Client: The target is a PadR family transcriptional regulator from Nocardioides. Its site spans helices, strands and nearby loops, and I have a 63-residue minibinder for it.

Target: TLSRMTGRDVGASRETLLMRGVLDMCVLAILEGEPLHAYGLVQRLQECGFSAVSYGTVYPLVTRLKKQGLVDQTLEESPSGPARNVLQVNRSGRTALRLWSEQWHRTTEITRRALSASQETRGNENHVS

Starting binder: NRELEDIHFLLDNAYWELLELEDDLEENGGDSPELRREIREVKRLIQRYQREIERAMARQRRR

Predicted complex (target, then binder):
């Protein structure tokens, strides 16, 4: 919530915007691998390279995924300590993950092709030298 | 440390409660003194747990 659009954010906000655009998918992927509480989810995201991700990002994101019916949250009692809120991807969430992963792969391929168009001009120089 | 781990779960539980209350307030159009009071109470609880974590971490650093 501290990040605001400014005139100087073009380059830095581009990478941040891309990371935020895939974060929901990455959260579903991590939770598909194992159910986790939010503390564990933040740690796993940071291990993947989302080093700036915080609780302030994760809690609203998971709430949104719950509202979309993709993640379940259960309160697990502990006889020796506080109850734990465990997050788990459900069947609908696994379906969304597969769809979003396919969309992501298609997006990267489209992007790669567009970027390669710029490189083709440089690649045709070798027959001049 | 079990004590520090327990406080983290209490803080986590409070954060989830806060977000549900804020969502409920938004669905109520922002006009609910009762929800605003509950939100204030949960925010105070979050601050308390954050201070407890700080105290527990200070004790660990002495070792």

Consultant: Every structure and binding effect here is a computed estimate, untested by experiment.

Client: Claim: Asp12→Thr/Tyr15→Met, in binder helix 1, binds better than the starting design. Agree or disagree?

Consultant: Disagree; predicted binding is far worse, with no reliable pose. Both original residues lie against target Tyr59, and Asp12 hydrogen-bonds to it. Either loss could be responsible.

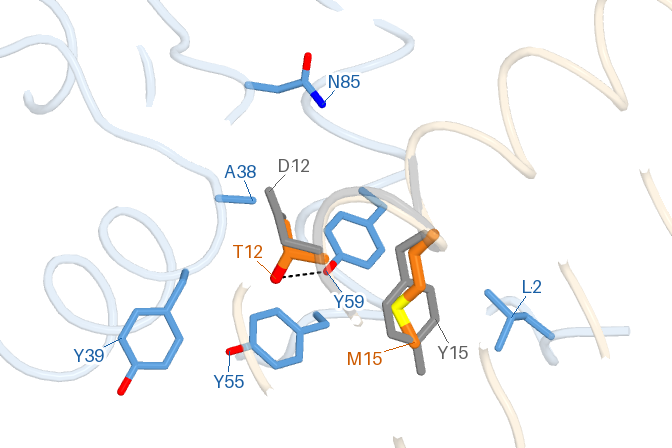
Asp12→Thr/Tyr15→Met near target Tyr55 and Tyr59, with old side chains gray, new ones orange and target residues blue. Dashes in these pictures mark polar contacts in a single prediction; the discussion ignores those that don't recur across predictions.

Client: Which way does binding move with Glu5→Asp/Phe9→Ala, also in helix 1?

Consultant: Upward, in the prediction, making this the incumbent. Ala9 gives up target His37 but keeps Pro82 and Arg84. Target Arg84 also gains a backbone hydrogen bond with binder Asp5 and a salt bridge with binder Asp6. The pair may let the helix settle better against that stretch.

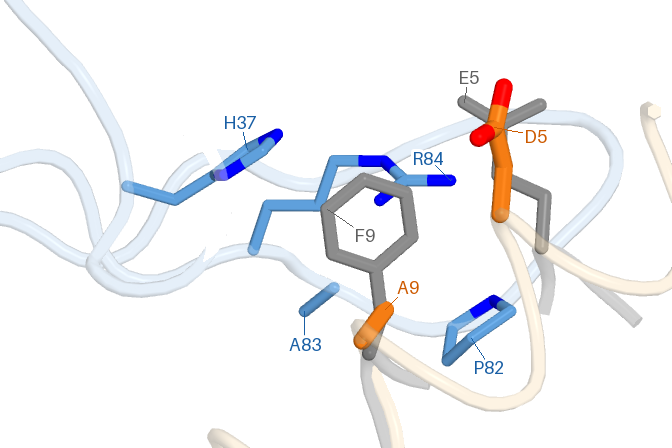
Glu5→Asp/Phe9→Ala beside target His37, Pro82 and Arg84.

Client: Is Asp5→Glu/Leu19→Phe enhancing, neutral or detrimental?

Consultant: Detrimental, as modelled. Glu5 keeps the backbone bond, while Phe19, farther along helix 1, adds target Pro60 to its Tyr59 contact. These contacts don't explain the decline.

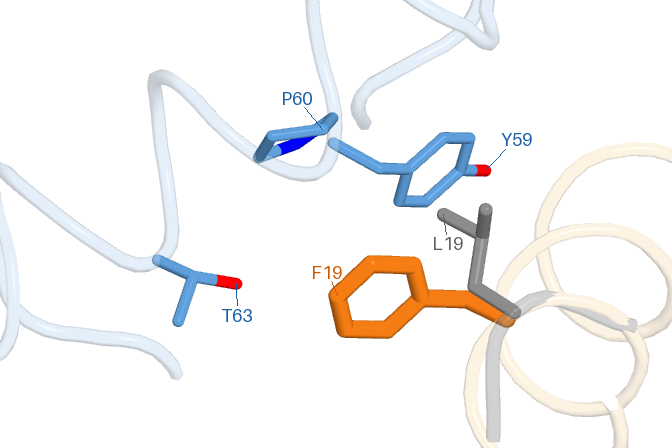
Leu19→Phe near target Tyr59 and Pro60, with the old binder overlaid on the new pose.

Client: Is His8→Trp/Asp12→Trp neutral for binding?

Consultant: No, it's predicted to be severely detrimental, and no convincing pose emerges. Binder His8 rested on target Tyr39 and Tyr55, and Asp12 bonded to Tyr59. Two bulky rings a helical turn apart may crowd the interface.

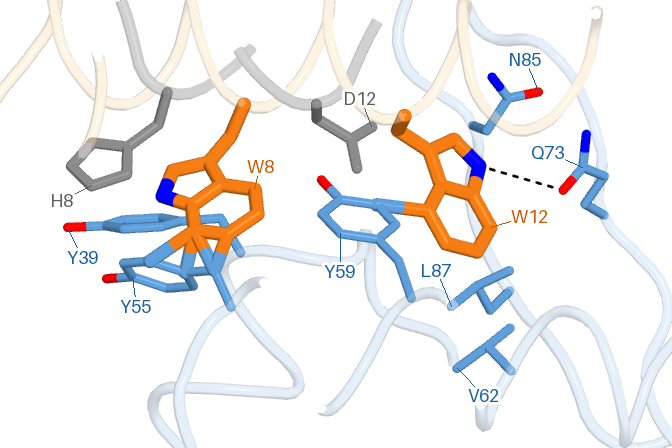
His8→Trp/Asp12→Trp near target Tyr39, Tyr55 and Tyr59.

Client: Does Asp12→Trp/Trp16→Gln give the target a stronger partner than the incumbent?

Consultant: No, a roughly equivalent one by prediction, so the incumbent stays. Binder Trp12 takes over the patch Trp16 covered, including target Tyr59, Val62, Asn85 and Leu87. Gln16 hydrogen-bonds to target Thr63 and Lys66. Apparently the large ring can come from either turn of helix 1.

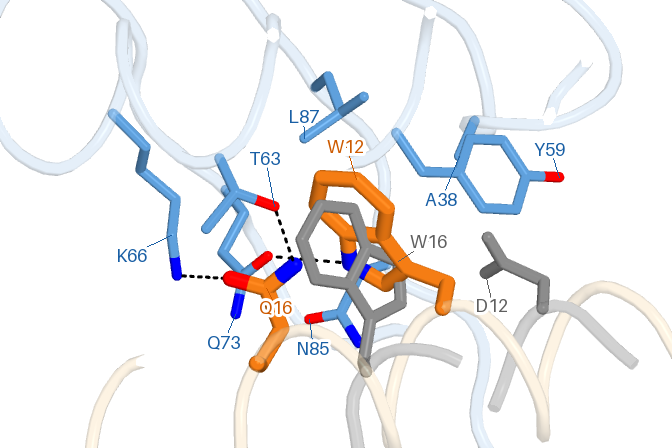
Asp12→Trp/Trp16→Gln among target Tyr59, Thr63, Lys66, Asn85 and Leu87.

Client: Claim: His8→Ile/Leu11→Phe beats the incumbent. Agree?

Consultant: Agree, it's expected to bind better and is carried forward. Ile8 keeps target Tyr39, but both changed positions lose steady contact with Tyr55. Helix 2 engages instead: binder Gln50 meets target Tyr55 and Tyr59, and binder Met57 meets Tyr39. The benefit may be indirect.

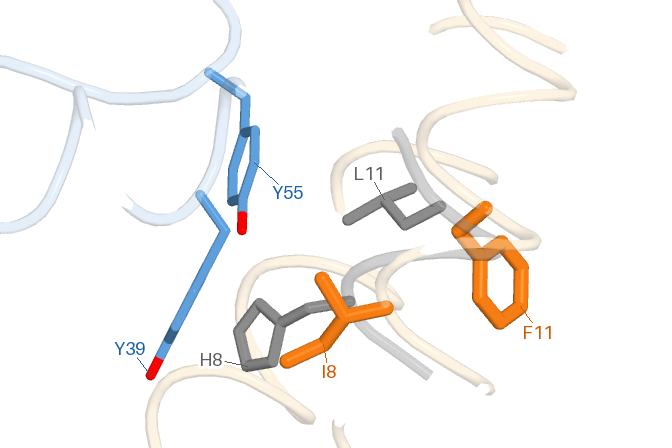
His8→Ile/Leu11→Phe beside target Tyr39 and Tyr55.

Client: Where does Asn13→His/Glu54→Arg take binding?

Consultant: Sharply downward in the model, without a trustworthy pose. Binder Asn13, in helix 1, hydrogen-bonded to target Asn85 and the Ala83 backbone, a geometry histidine may not match. Glu54, in helix 2, only grazed the target, but its charge reversal could also matter.

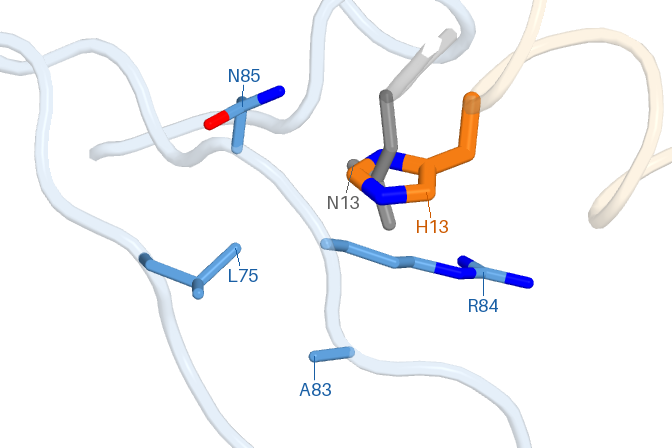
Asn13→His near target Ala83 and Asn85.

Client: How would you classify Asp12→Met/Glu54→Arg?

Consultant: As strongly detrimental by prediction, again with no dependable pose. Methionine cannot replace Asp12's hydrogen bond to target Tyr59. Since this design and the previous one share Arg54, neither isolates a cause.

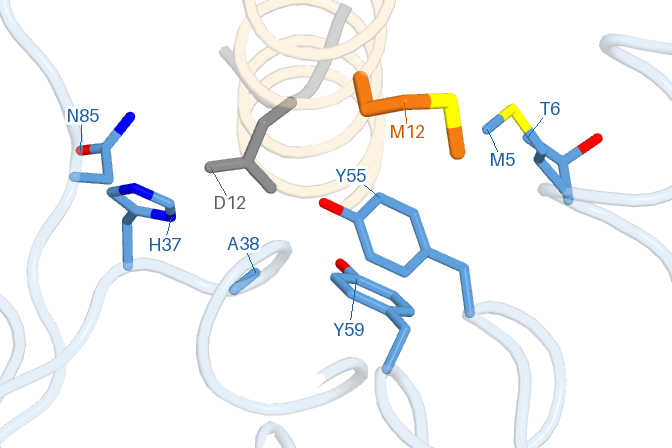
Asp12→Met near target Ala38, Tyr55 and Tyr59.

Client: Is Trp16→Leu/Gln50→Val a neutral change?

Consultant: No, computed binding falls steeply and the pose is uncertain. Leucine offers less surface than Trp16 spread over target Tyr59, Val62, Gln73 and Asn85, and this time no other ring is supplied. Valine also cannot make Gln50's hydrogen bond to Tyr59.

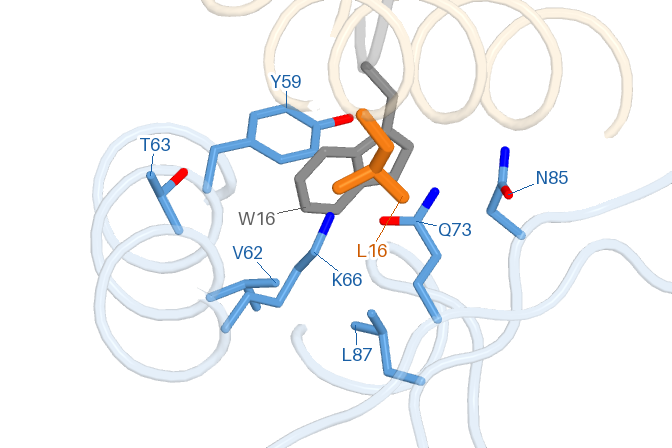
Trp16→Leu near target Tyr59, Val62, Gln73 and Asn85.

Client: Could you check whether Tyr15→Ala makes a stronger partner?

Consultant: It's predicted to be about equivalent and isn't kept. Alanine still touches target Tyr59, suggesting the binder's ring is dispensable here. Helix 2 loses contacts, while binder Phe11 gains target Tyr39.

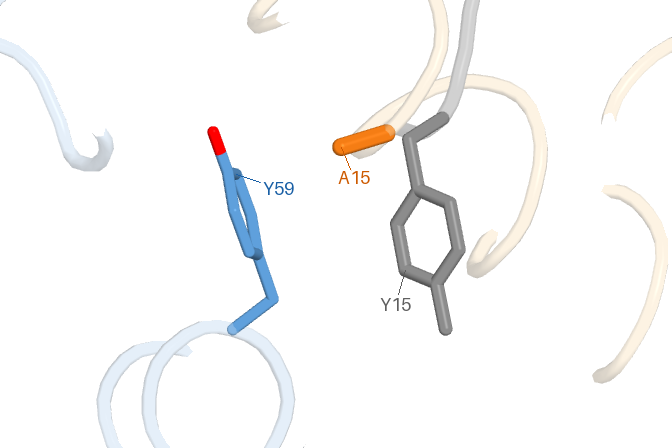
Tyr15→Ala beside target Tyr59.

Client: Claim: Asn13→Lys improves on the incumbent. Agree or disagree?

Consultant: Disagree; modelled binding is worse. Lysine lies against target Leu75 and forfeits the bonds to Ala83 and Asn85. This single change suggests that asparagine's short amide, which both donates and accepts hydrogen bonds, suits the spot.

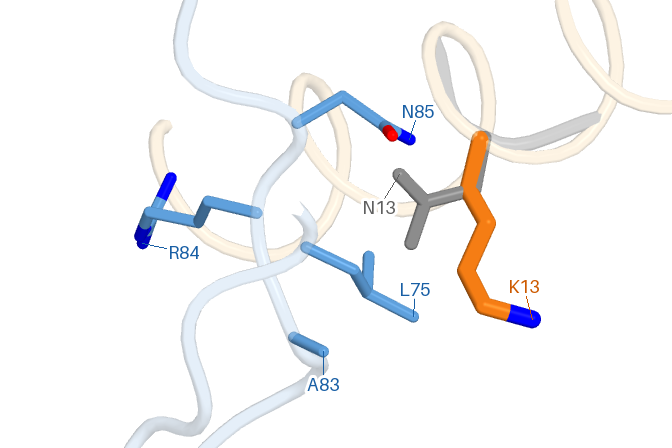
Asn13→Lys near target Leu75, Ala83 and Asn85.

Client: Which direction does binding move with Glu54→Gly?

Consultant: The prediction stays about flat, so Glu54 remains. It only skimmed target Val42, Gln43, Gln46 and Tyr55, and glycine just brushes Tyr39. The glutamate seems to contribute little.

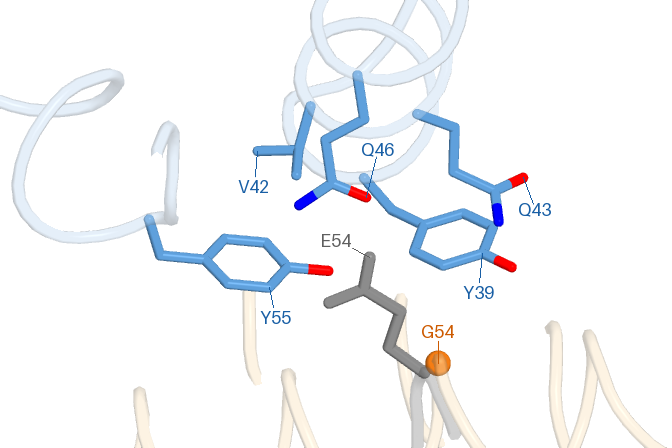
Glu54→Gly near target Tyr39, Val42, Gln43, Gln46 and Tyr55.

Client: Enhancing, neutral or detrimental: Glu54→Gln/Met57→His?

Consultant: Neutral, as computed, and the incumbent stands. Gln54 meets target Tyr39 and hydrogen-bonds to Gln46, while His57 adds a hydrogen bond to Met57's former Tyr39 contact. These helix 2 bonds may merely replace bonds to water.

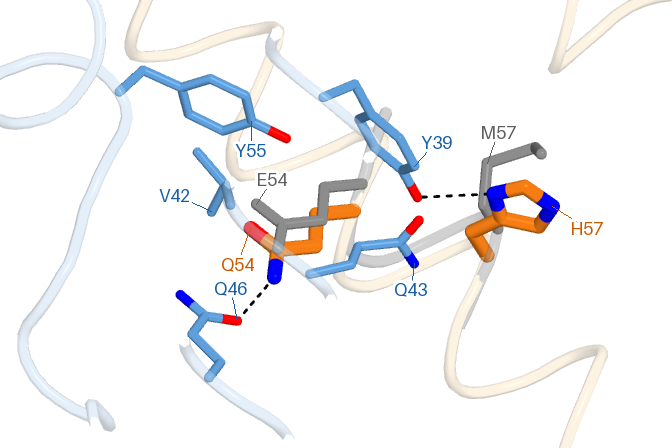
Glu54→Gln/Met57→His near target Tyr39 and Gln46.

Client: Is Gln50→Glu neutral?

Consultant: No, it's predicted to be beneficial and becomes the incumbent. The residue still rests on target Tyr55, but its hydrogen bond moves there from Tyr59. A carboxylate is a good acceptor for a tyrosine hydroxyl. Binder Phe11 also now lies against target Tyr39 and Tyr55, which may help.

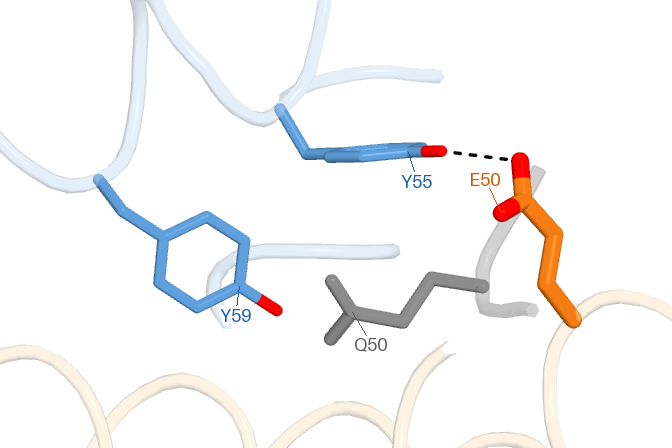
Gln50→Glu beside target Tyr55 and Tyr59.

Client: Would Asp6→Asn/Asn13→Met give a stronger partner?

Consultant: No, a weaker one is expected. Asn6 stays on target Pro82, but Met13 loses both of asparagine's hydrogen bonds. Binder Asp12 also loses the bonds it has by now formed to the backbone of target Ala38 and Tyr39. That echoes the lysine result, though Asn6 may contribute.

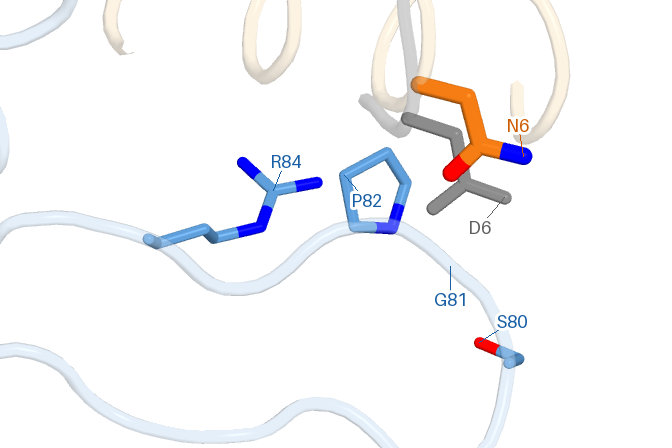
Asp6→Asn near target Pro82 and Arg84.

Client: Claim: Asp6→Glu/Tyr15→Trp is a better binder. Agree?

Consultant: Agree, predicted binding improves, and it takes over as incumbent. Glu6 keeps target Pro82. Trp15 covers target Gly56 as well as Tyr55 and Tyr59, and binder Leu19 gains Pro60. Glycine plausibly leaves room for the broader ring, but the two changes share the credit.

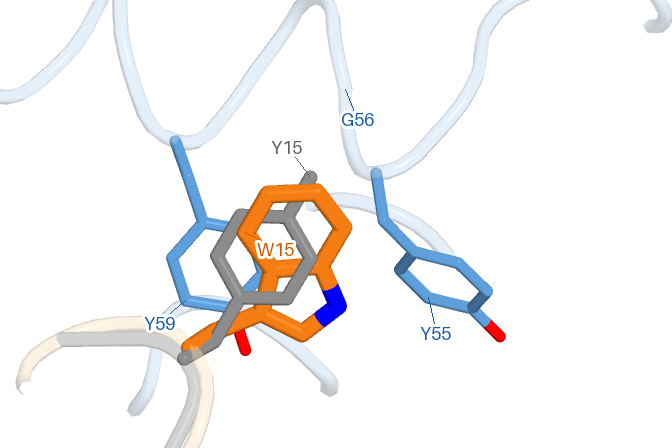
Tyr15→Trp against target Tyr55, Gly56 and Tyr59.

Client: Which way does Ala9→Gly/Phe11→Leu move binding?

Consultant: Far downward, in the prediction. Gly9 loses target Arg84 and scarcely reaches Pro82, while Leu11 keeps Tyr55 but loses Tyr39. Binder Asp12 and Asn13 lose their bonds to the backbone of target Ala38 and Ala83, respectively. Thinner packing and glycine's tendency to loosen helices could both contribute.

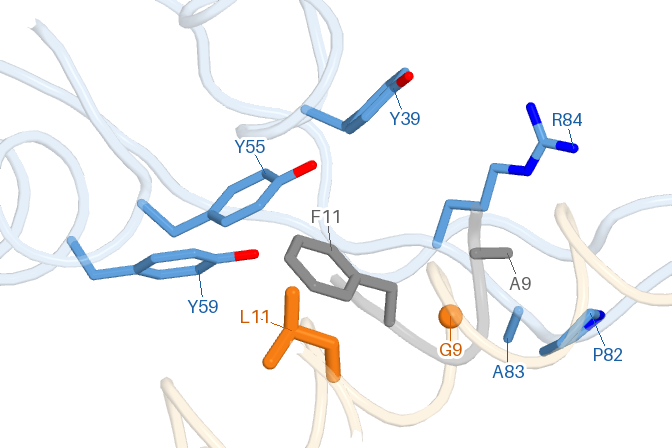
Ala9→Gly/Phe11→Leu near target Tyr39, Tyr55, Pro82 and Arg84.

Client: How do you classify Asp5→Gln/Ala9→Tyr?

Consultant: Neutral by prediction, so it isn't adopted. Gln5 gains target Pro82, and Tyr9 adds Ala83 to Pro82 and Arg84. Binder Asp12 and Asn13 lose those same backbone bonds, perhaps offsetting the gains. A large ring can evidently fit at position 9.

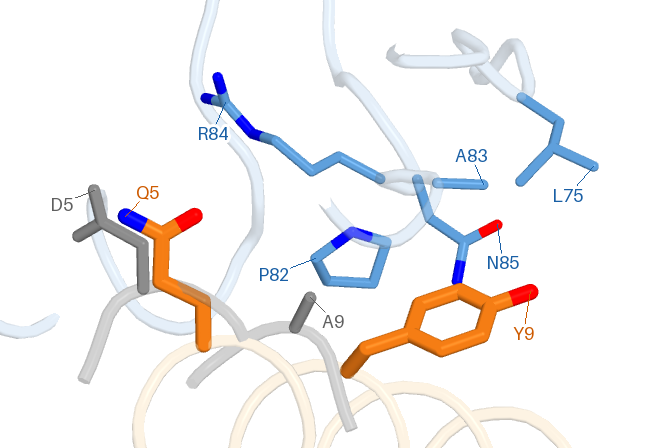
Asp5→Gln/Ala9→Tyr beside target Pro82, Ala83 and Arg84.

Client: Which design is best overall?

Consultant: The one carrying Glu5→Asp/Asp6→Glu/His8→Ile/Phe9→Ala/Leu11→Phe/Tyr15→Trp/Gln50→Glu. It has a confident modelled interface and is predicted to bind far better than the start.

Final binder: NRELDEIIALFDNAWWELLELEDDLEENGGDSPELRREIREVKRLIQRYEREIERAMARQRRR

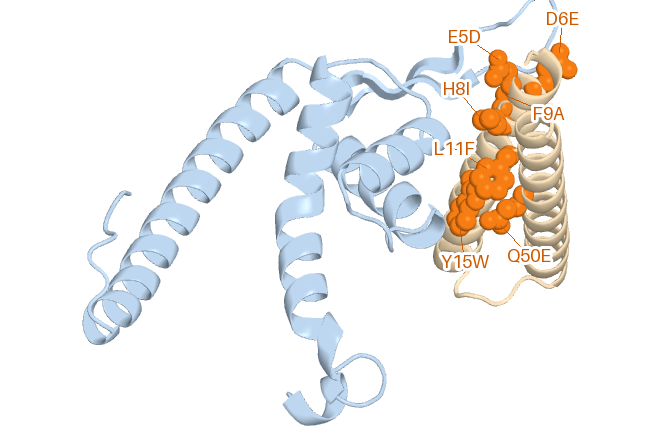
The final complex, with the target pale blue, the binder pale orange and side chains differing from the start as orange spheres.

Client: What does this target want from a binder?

Consultant: The predictions favor an interface carried by helix 1, with short polar side chains amid hydrophobic packing. Binder Asp12 bonds to target Tyr59 and the Ala38 and Tyr39 backbone, and Asn13 bonds to Ala83 and Asn85. Around them, Ile8 and Phe11 cover target Tyr39, Trp15 spans Tyr55 to Tyr59, and Trp16 covers the Val62 and Leu87 patch. Alanine suffices at position 9, against target Pro82. In helix 2, glutamate is favored over glutamine at 50, although its contact isn't steady in the final model.

They argue against replacing Asn13, or removing Trp16 without another ring to fill its place. Gly9 with Leu11, Trp8 with Trp12, and both designs containing Arg54 are strongly disfavored, though only combinations were assessed. Extra contacts alone don't promise better predicted binding.